The binder covers a largely hydrophobic surface on a bacterial PAS fold-4 domain-containing protein, where a helix lies beside several strands and their connecting loops.

Target: MSFSKEIQVILARQLASCLAMPILMADIEGTLVFYNEPAEAILNQRFEETGEMPATEWVNLFAIADEERNLIPPDERPMSLALTKRQPVSRTVWIRTGADTGRHVSITAFPLIGQAGKFLGAMMIFWEI

The starting binder is a 63-residue minibinder with two helices: NPLEIMTEEEVIAEAERLGRYVVSHMPPGASPERRRRVARIVARTHLLIYRAEDAEKEAIRAQ

Every structure and binding outcome here is computed, not measured. Each design applies swaps to the binder's running best, initially this starting sequence.

## Design 1

Binder Y21 rests on target P88 and T108 and hydrogen-bonds to the S90 backbone, while binder D54 meets target Q115. Could Y21->F + D54->L strengthen binding?

Result: No, it is predicted to reduce binding. No reliable pose emerges. Both swaps remove polar groups, but either could be responsible.

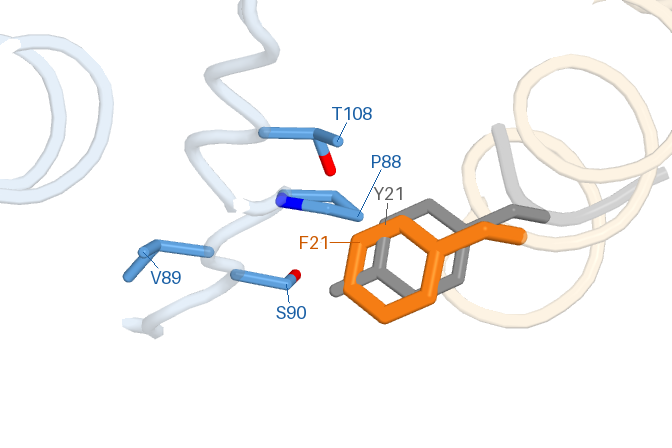
Y21->F near target P88, V89, S90 and T108, with the old side chain gray, the new one orange and target residues blue. The close-ups each come from a single predicted structure, whose polar contacts are dashed; the text follows the consensus of the predictions, so the two can differ.

## Design 2

Binder A30, in a loop, has no stable contact, and A52 grazes target I7 and L11. With A30->T + A52->G, how would the binder fare?

Result: Better, by prediction, and this becomes the running best. T30 stays free and G52 brushes target Q8, while binder I49 gains target V9 and A12. Losing a methyl group may let the second helix settle differently, though neither swap is tested alone.

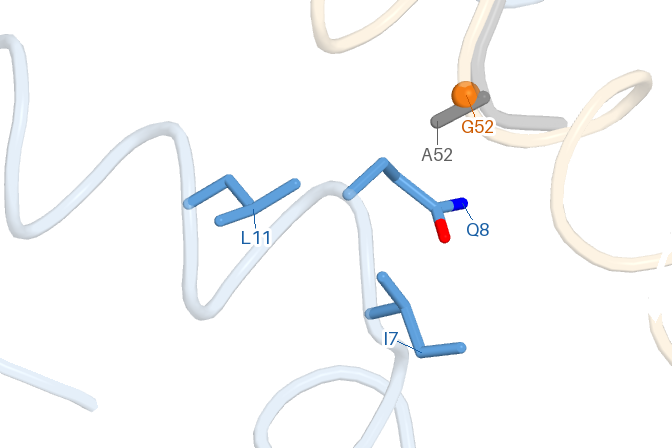
A52->G near target I7, Q8 and L11.

## Design 3

Binder V38 sits against target L19 and M21, and G52 skims target Q8. Would binding be better or worse after V38->L + G52->N?

Result: Much worse, the prediction says. The binder has no dependable placement. Both side chains grow, so crowding is plausible.

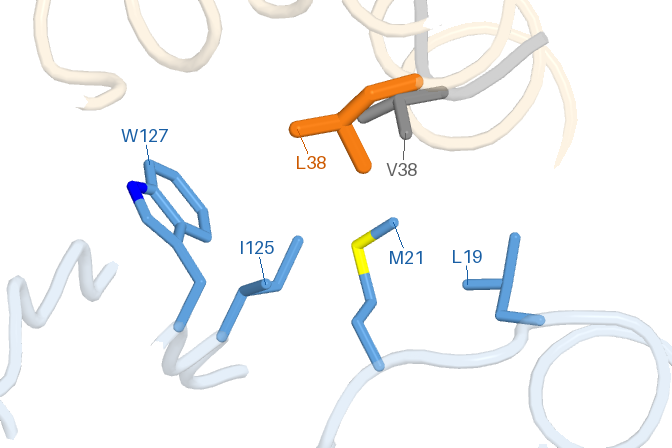
V38->L near target L19, M21, I125 and W127.

## Design 4

Binder H25 touches target S90, and its backbone hydrogen-bonds to S106 and W127. Binder Y50 covers target G114 and Q115. Does H25->Q + Y50->Q reduce affinity?

Result: Yes, predicted affinity falls sharply. The pose becomes uncertain, perhaps because flexible, polar glutamines pack less well than the two rings.

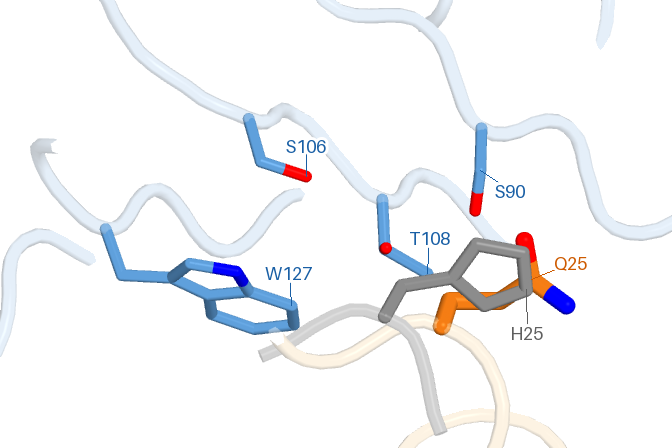
H25->Q near target S90, S106, T108 and W127.

## Design 5

In the binder's loops, L3 grazes target A116 and G117, and M26 leans on target W127. Could L3->I + M26->F boost binding?

Result: No, it is expected to weaken binding greatly. I3 reaches target I113, and F26 touches target M21 and W127. However, binder V22 loses W127 and V38 loses M21, suggesting that the rigid ring displaces its neighbours.

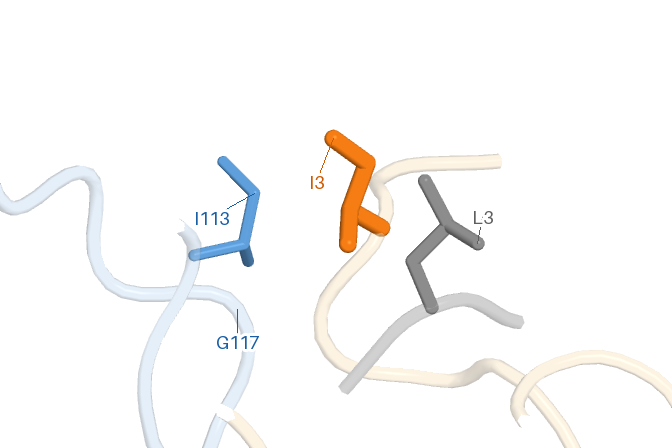
L3->I near target I113 and G117.

## Design 6

Binder Y50 lies over target G114 and Q115, while E56 sits near the like-charged target E6. How would a binder carrying Y50->F + E56->K compare?

Result: Likely far worse. F50 keeps the same partners, but K56 only skims target M1, F3 and E6, and binder I49 loses target V9 and A12. Reversing the charge looks sensible, yet yields no salt bridge.

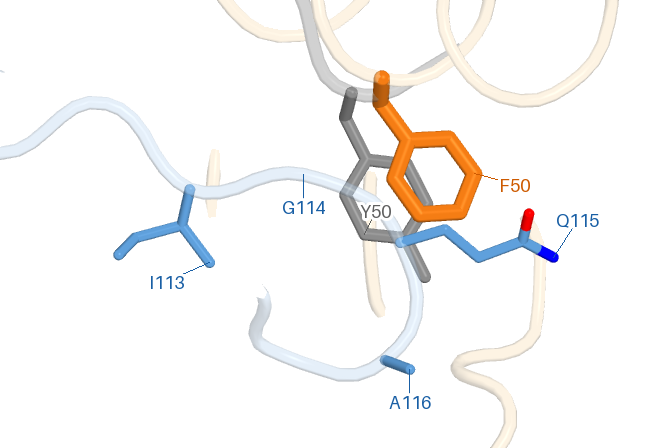
Y50->F near target I113, G114, Q115 and A116.

## Design 7

On the second helix, binder R44 brushes target L15, and E53 forms a salt bridge with target K118. Is binding better or worse after R44->V + E53->M?

Result: Predicted to be much worse, with no trustworthy pose. Methionine cannot pair with lysine's charge, and valine suits helices less than arginine does. Either could contribute.

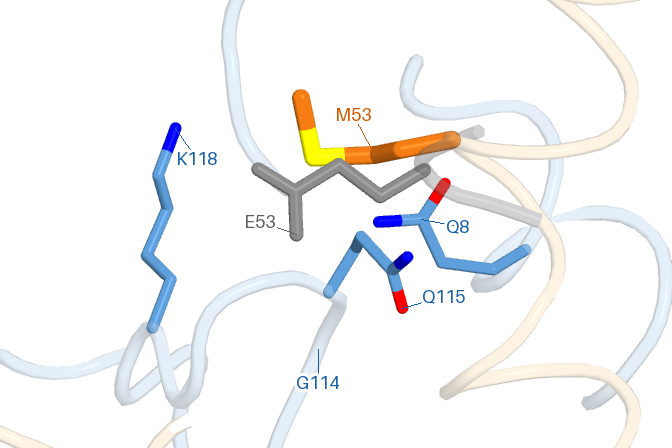
E53->M near target Q8, G114, Q115 and K118.

## Design 8

Binder R34 rests on target M21, and E53 pairs with target K118. Does R34->N + E53->N lower affinity?

Result: Yes, modelled affinity decreases. N34 has no lasting contact, and N53 merely grazes target I7. Short, neutral asparagine probably lacks both the reach and the charge these contacts use.

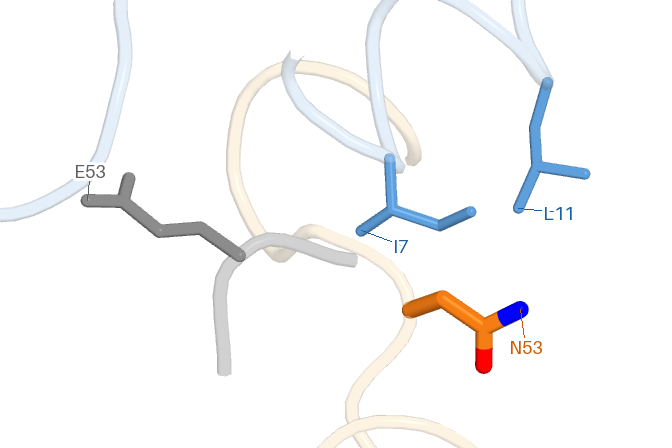
E53->N near target I7 and L11, with the old binder laid onto the new pose.

## Design 9

Binder E4 shares a backbone hydrogen bond with target A116, and R34 touches target M21. Could E4->F + R34->Q tighten binding?

Result: No, it is predicted to loosen it. F4 only brushes target A116 and G117, and Q34 hardly reaches M21. The fading of both contacts may explain the decline.

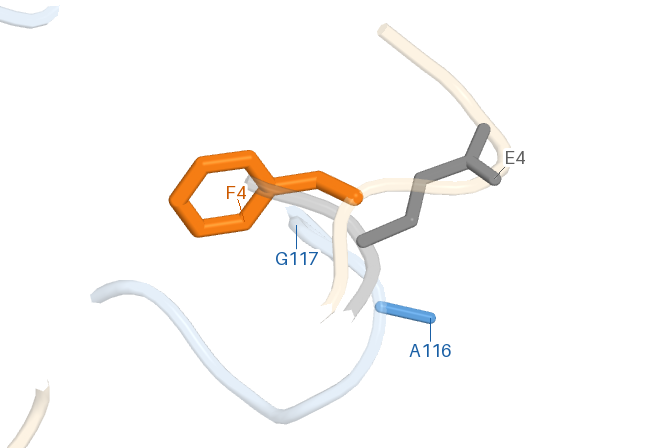
E4->F near target A116 and G117.

## Design 10

Binder E4 bonds to target A116 through its backbone, and L48 sits against target L11. Were the binder to carry E4->D + L48->I, how would it fare?

Result: Likely worse. D4 keeps the bond, and I48 touches target L15 as well as L11. The contacts do not explain the loss.

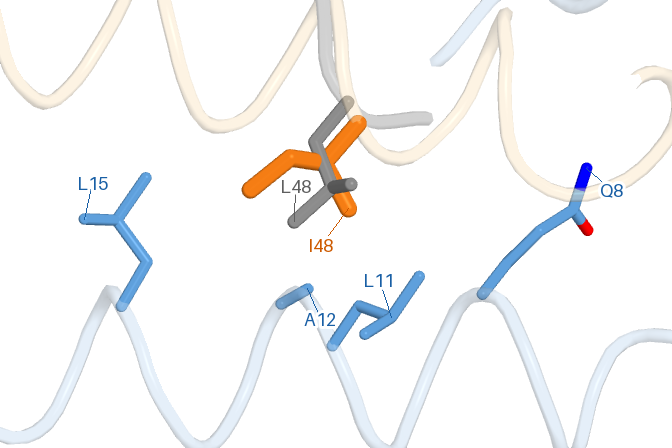
L48->I near target Q8, L11, A12 and L15.

## Design 11

Binder L3 skims target A116 and G117, while I41 nestles against target L15, C18 and L19. Would the binder do better or worse after L3->V + I41->A?

Result: Neither, binding is expected to be similar, and the running best stays. V3 grazes G117 and A41 retains only L19. Binder Y50 trades target Q115 for I113, so small adjustments may offset the lost bulk.

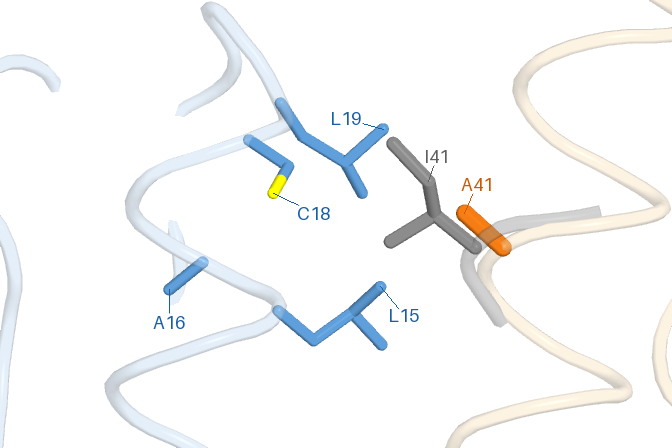
I41->A near target L15, A16, C18 and L19.

## Design 12

Binder Y21 spans target P88, S90 and T108, and E56 lies near target E6. Does Y21->H + E56->K reduce affinity?

Result: Yes, computed affinity drops. H21 keeps P88 and hydrogen-bonds to S90 but loses T108, while K56 meets target I7. Both designs with K56 lose the contact between binder I49 and target V9, hinting that lysine unsettles this helix.

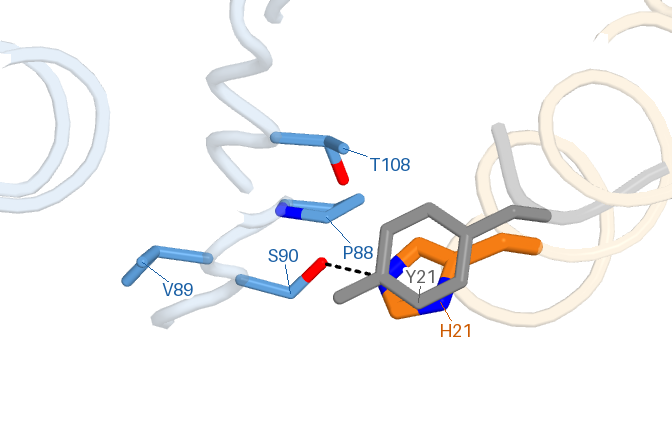
Y21->H near target P88, V89, S90 and T108.

## Design 13

Binder E4 has its backbone bond to target A116, and L18 touches target P88 and F110. Could E4->R + L18->I improve binding?

Result: No, predicted binding weakens. I18 keeps both partners, but R4 loses the bond. Binder H46 gains target F110 and P111 while I49 loses V9 and A12, possibly an unfavorable trade.

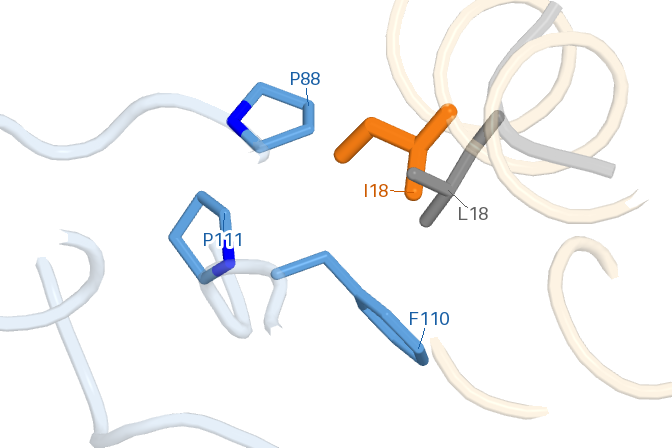
L18->I near target P88, F110 and P111.

## Design 14

Binder V22 fits against target F110 and W127, and E56 neighbours target E6. How would V22->L + E56->V fare against the running best?

Result: Likely far worse, with no convincing pose. Leucine may be too large beside these aromatic rings, although valine at 56 could also be the cause.

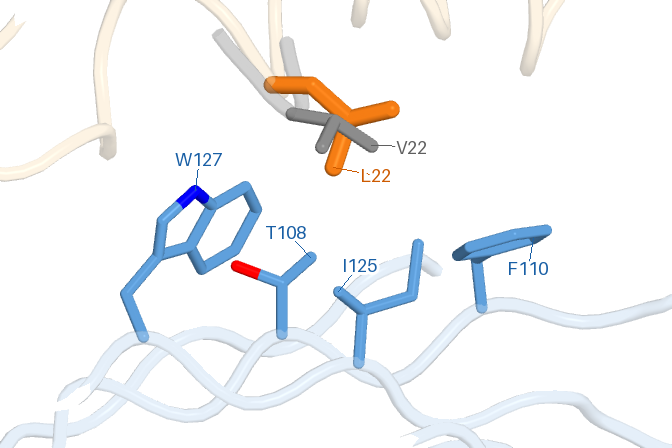
V22->L near target T108, F110, I125 and W127.

## Design 15

Binder Y21 contacts target P88, S90 and T108, and Y50 contacts target G114 and Q115. Would binding be better or worse after Y21->E + Y50->F?

Result: Predicted to be far better, making this the running best. The pose shifts. E21 keeps only P88, which binder V22 and H25 now also touch, and F50 adds a backbone hydrogen bond to Q115. Removing the ring at 21 may permit this arrangement. Y50->F brought no gain alongside E56->K, but neither swap is isolated.

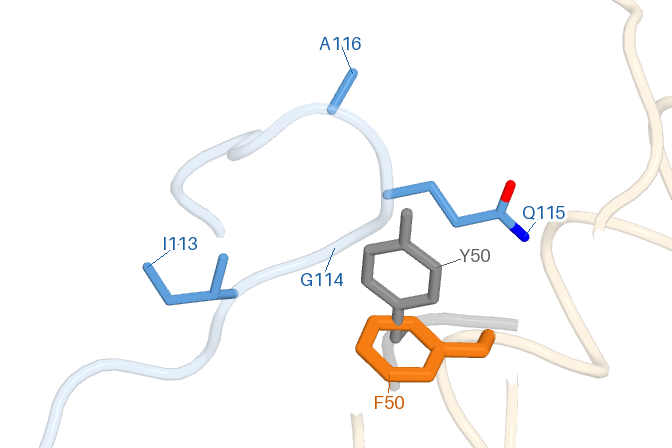
Y50->F near target I113, G114, Q115 and A116.

## Design 16

Binder P27, in the loop between the helices, grazes target S90, and D54 hydrogen-bonds to target Q115. Does P27->L + D54->N reduce affinity?

Result: No, predicted affinity increases, and both swaps join the running best. L27 lies against target S90 and R91, while N54 preserves the bond. Leucine's longer reach may help, though the credit belongs to the pair.

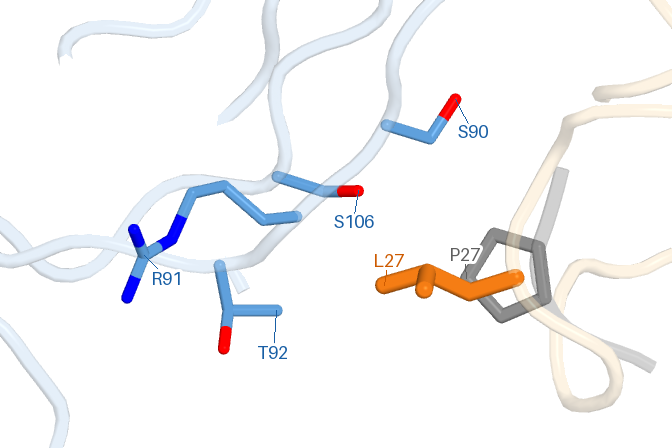
P27->L near target S90, R91, T92 and S106.

## Design 17

Binder E21 now just brushes target P88. Binder F50 covers target G114 and Q115, with a backbone bond to the latter. Could E21->D + F50->I boost binding?

Result: No, modelled binding stays about level, so the running best stands. D21 rests on P88, and I50 loses G114 but keeps Q115. A backbone bond needs no particular side chain, which may explain the tolerance.

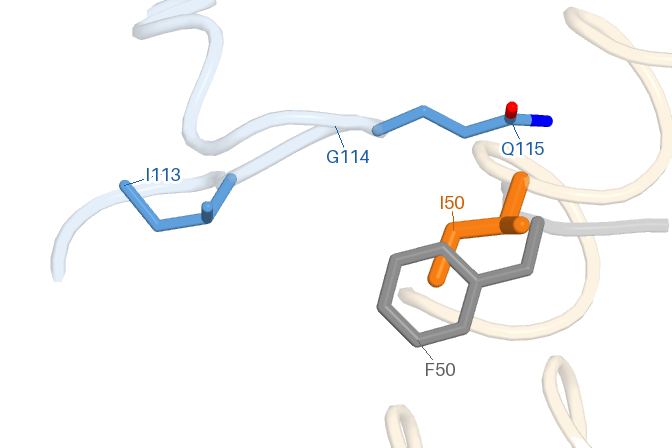
F50->I near target I113, G114 and Q115.

## Design 18

Binder H25 touches target P88 and bonds to S90 through its backbone, while F50 lies on target G114 and Q115. How would H25->F + F50->Y fare?

Result: Likely on par, and the swaps are not kept. F25 adds target Q87, and Y50 retains the contacts of F50. Both backbone bonds survive, suggesting that similar rings are interchangeable here.

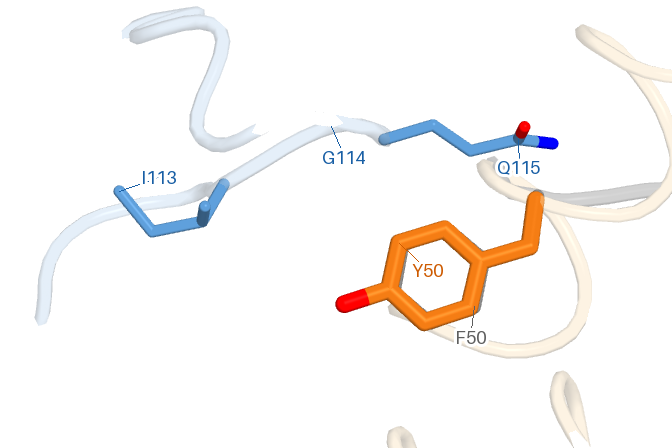
F50->Y near target I113, G114 and Q115.

## What this target wants

The overall best is design 16, predicted to bind far better than the start, with a confidently modelled interface. It carries Y21->E + P27->L + A30->T + Y50->F + A52->G + D54->N.

Final sequence: NPLEIMTEEEVIAEAERLGREVVSHMLPGTSPERRRRVARIVARTHLLIFRGENAEKEAIRAQ

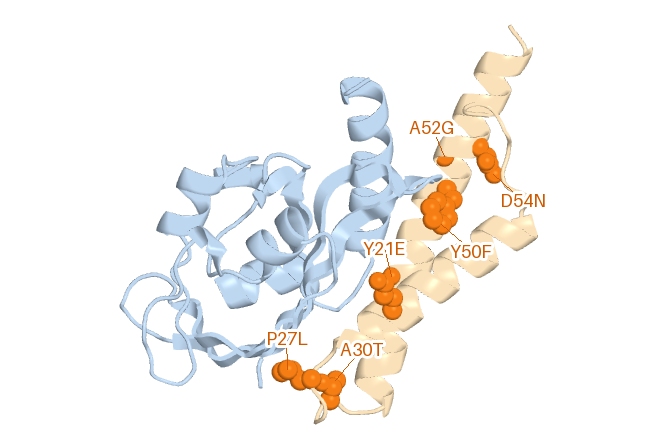
The whole final complex, with the target pale blue, the binder pale orange and side chains that differ from the start as orange spheres.

The predictions favor a hydrophobic centre. Binder V22 and V42 meet target F110, M26 and V38 meet W127, and L48 and I49 meet L11 and L112 respectively. Binder H46 touches F110 and hydrogen-bonds to the target's I113 backbone.

At one edge, near target P88, S90 and R91, they favor an acidic residue at binder position 21, a ring at 25 and leucine at 27. At the other, they favor a sizeable, mostly nonpolar side chain at 50, with polar E53, N54, E56 and K57 hydrogen-bonding to target Q115 or Q8.

Enlarging binder residues 22, 26, 38 or 52, shortening R34, or replacing E4, E53 or E56 accompanies weaker predicted binding and is best avoided. These swaps all come in pairs and precede the pose shift, so each warning is tentative.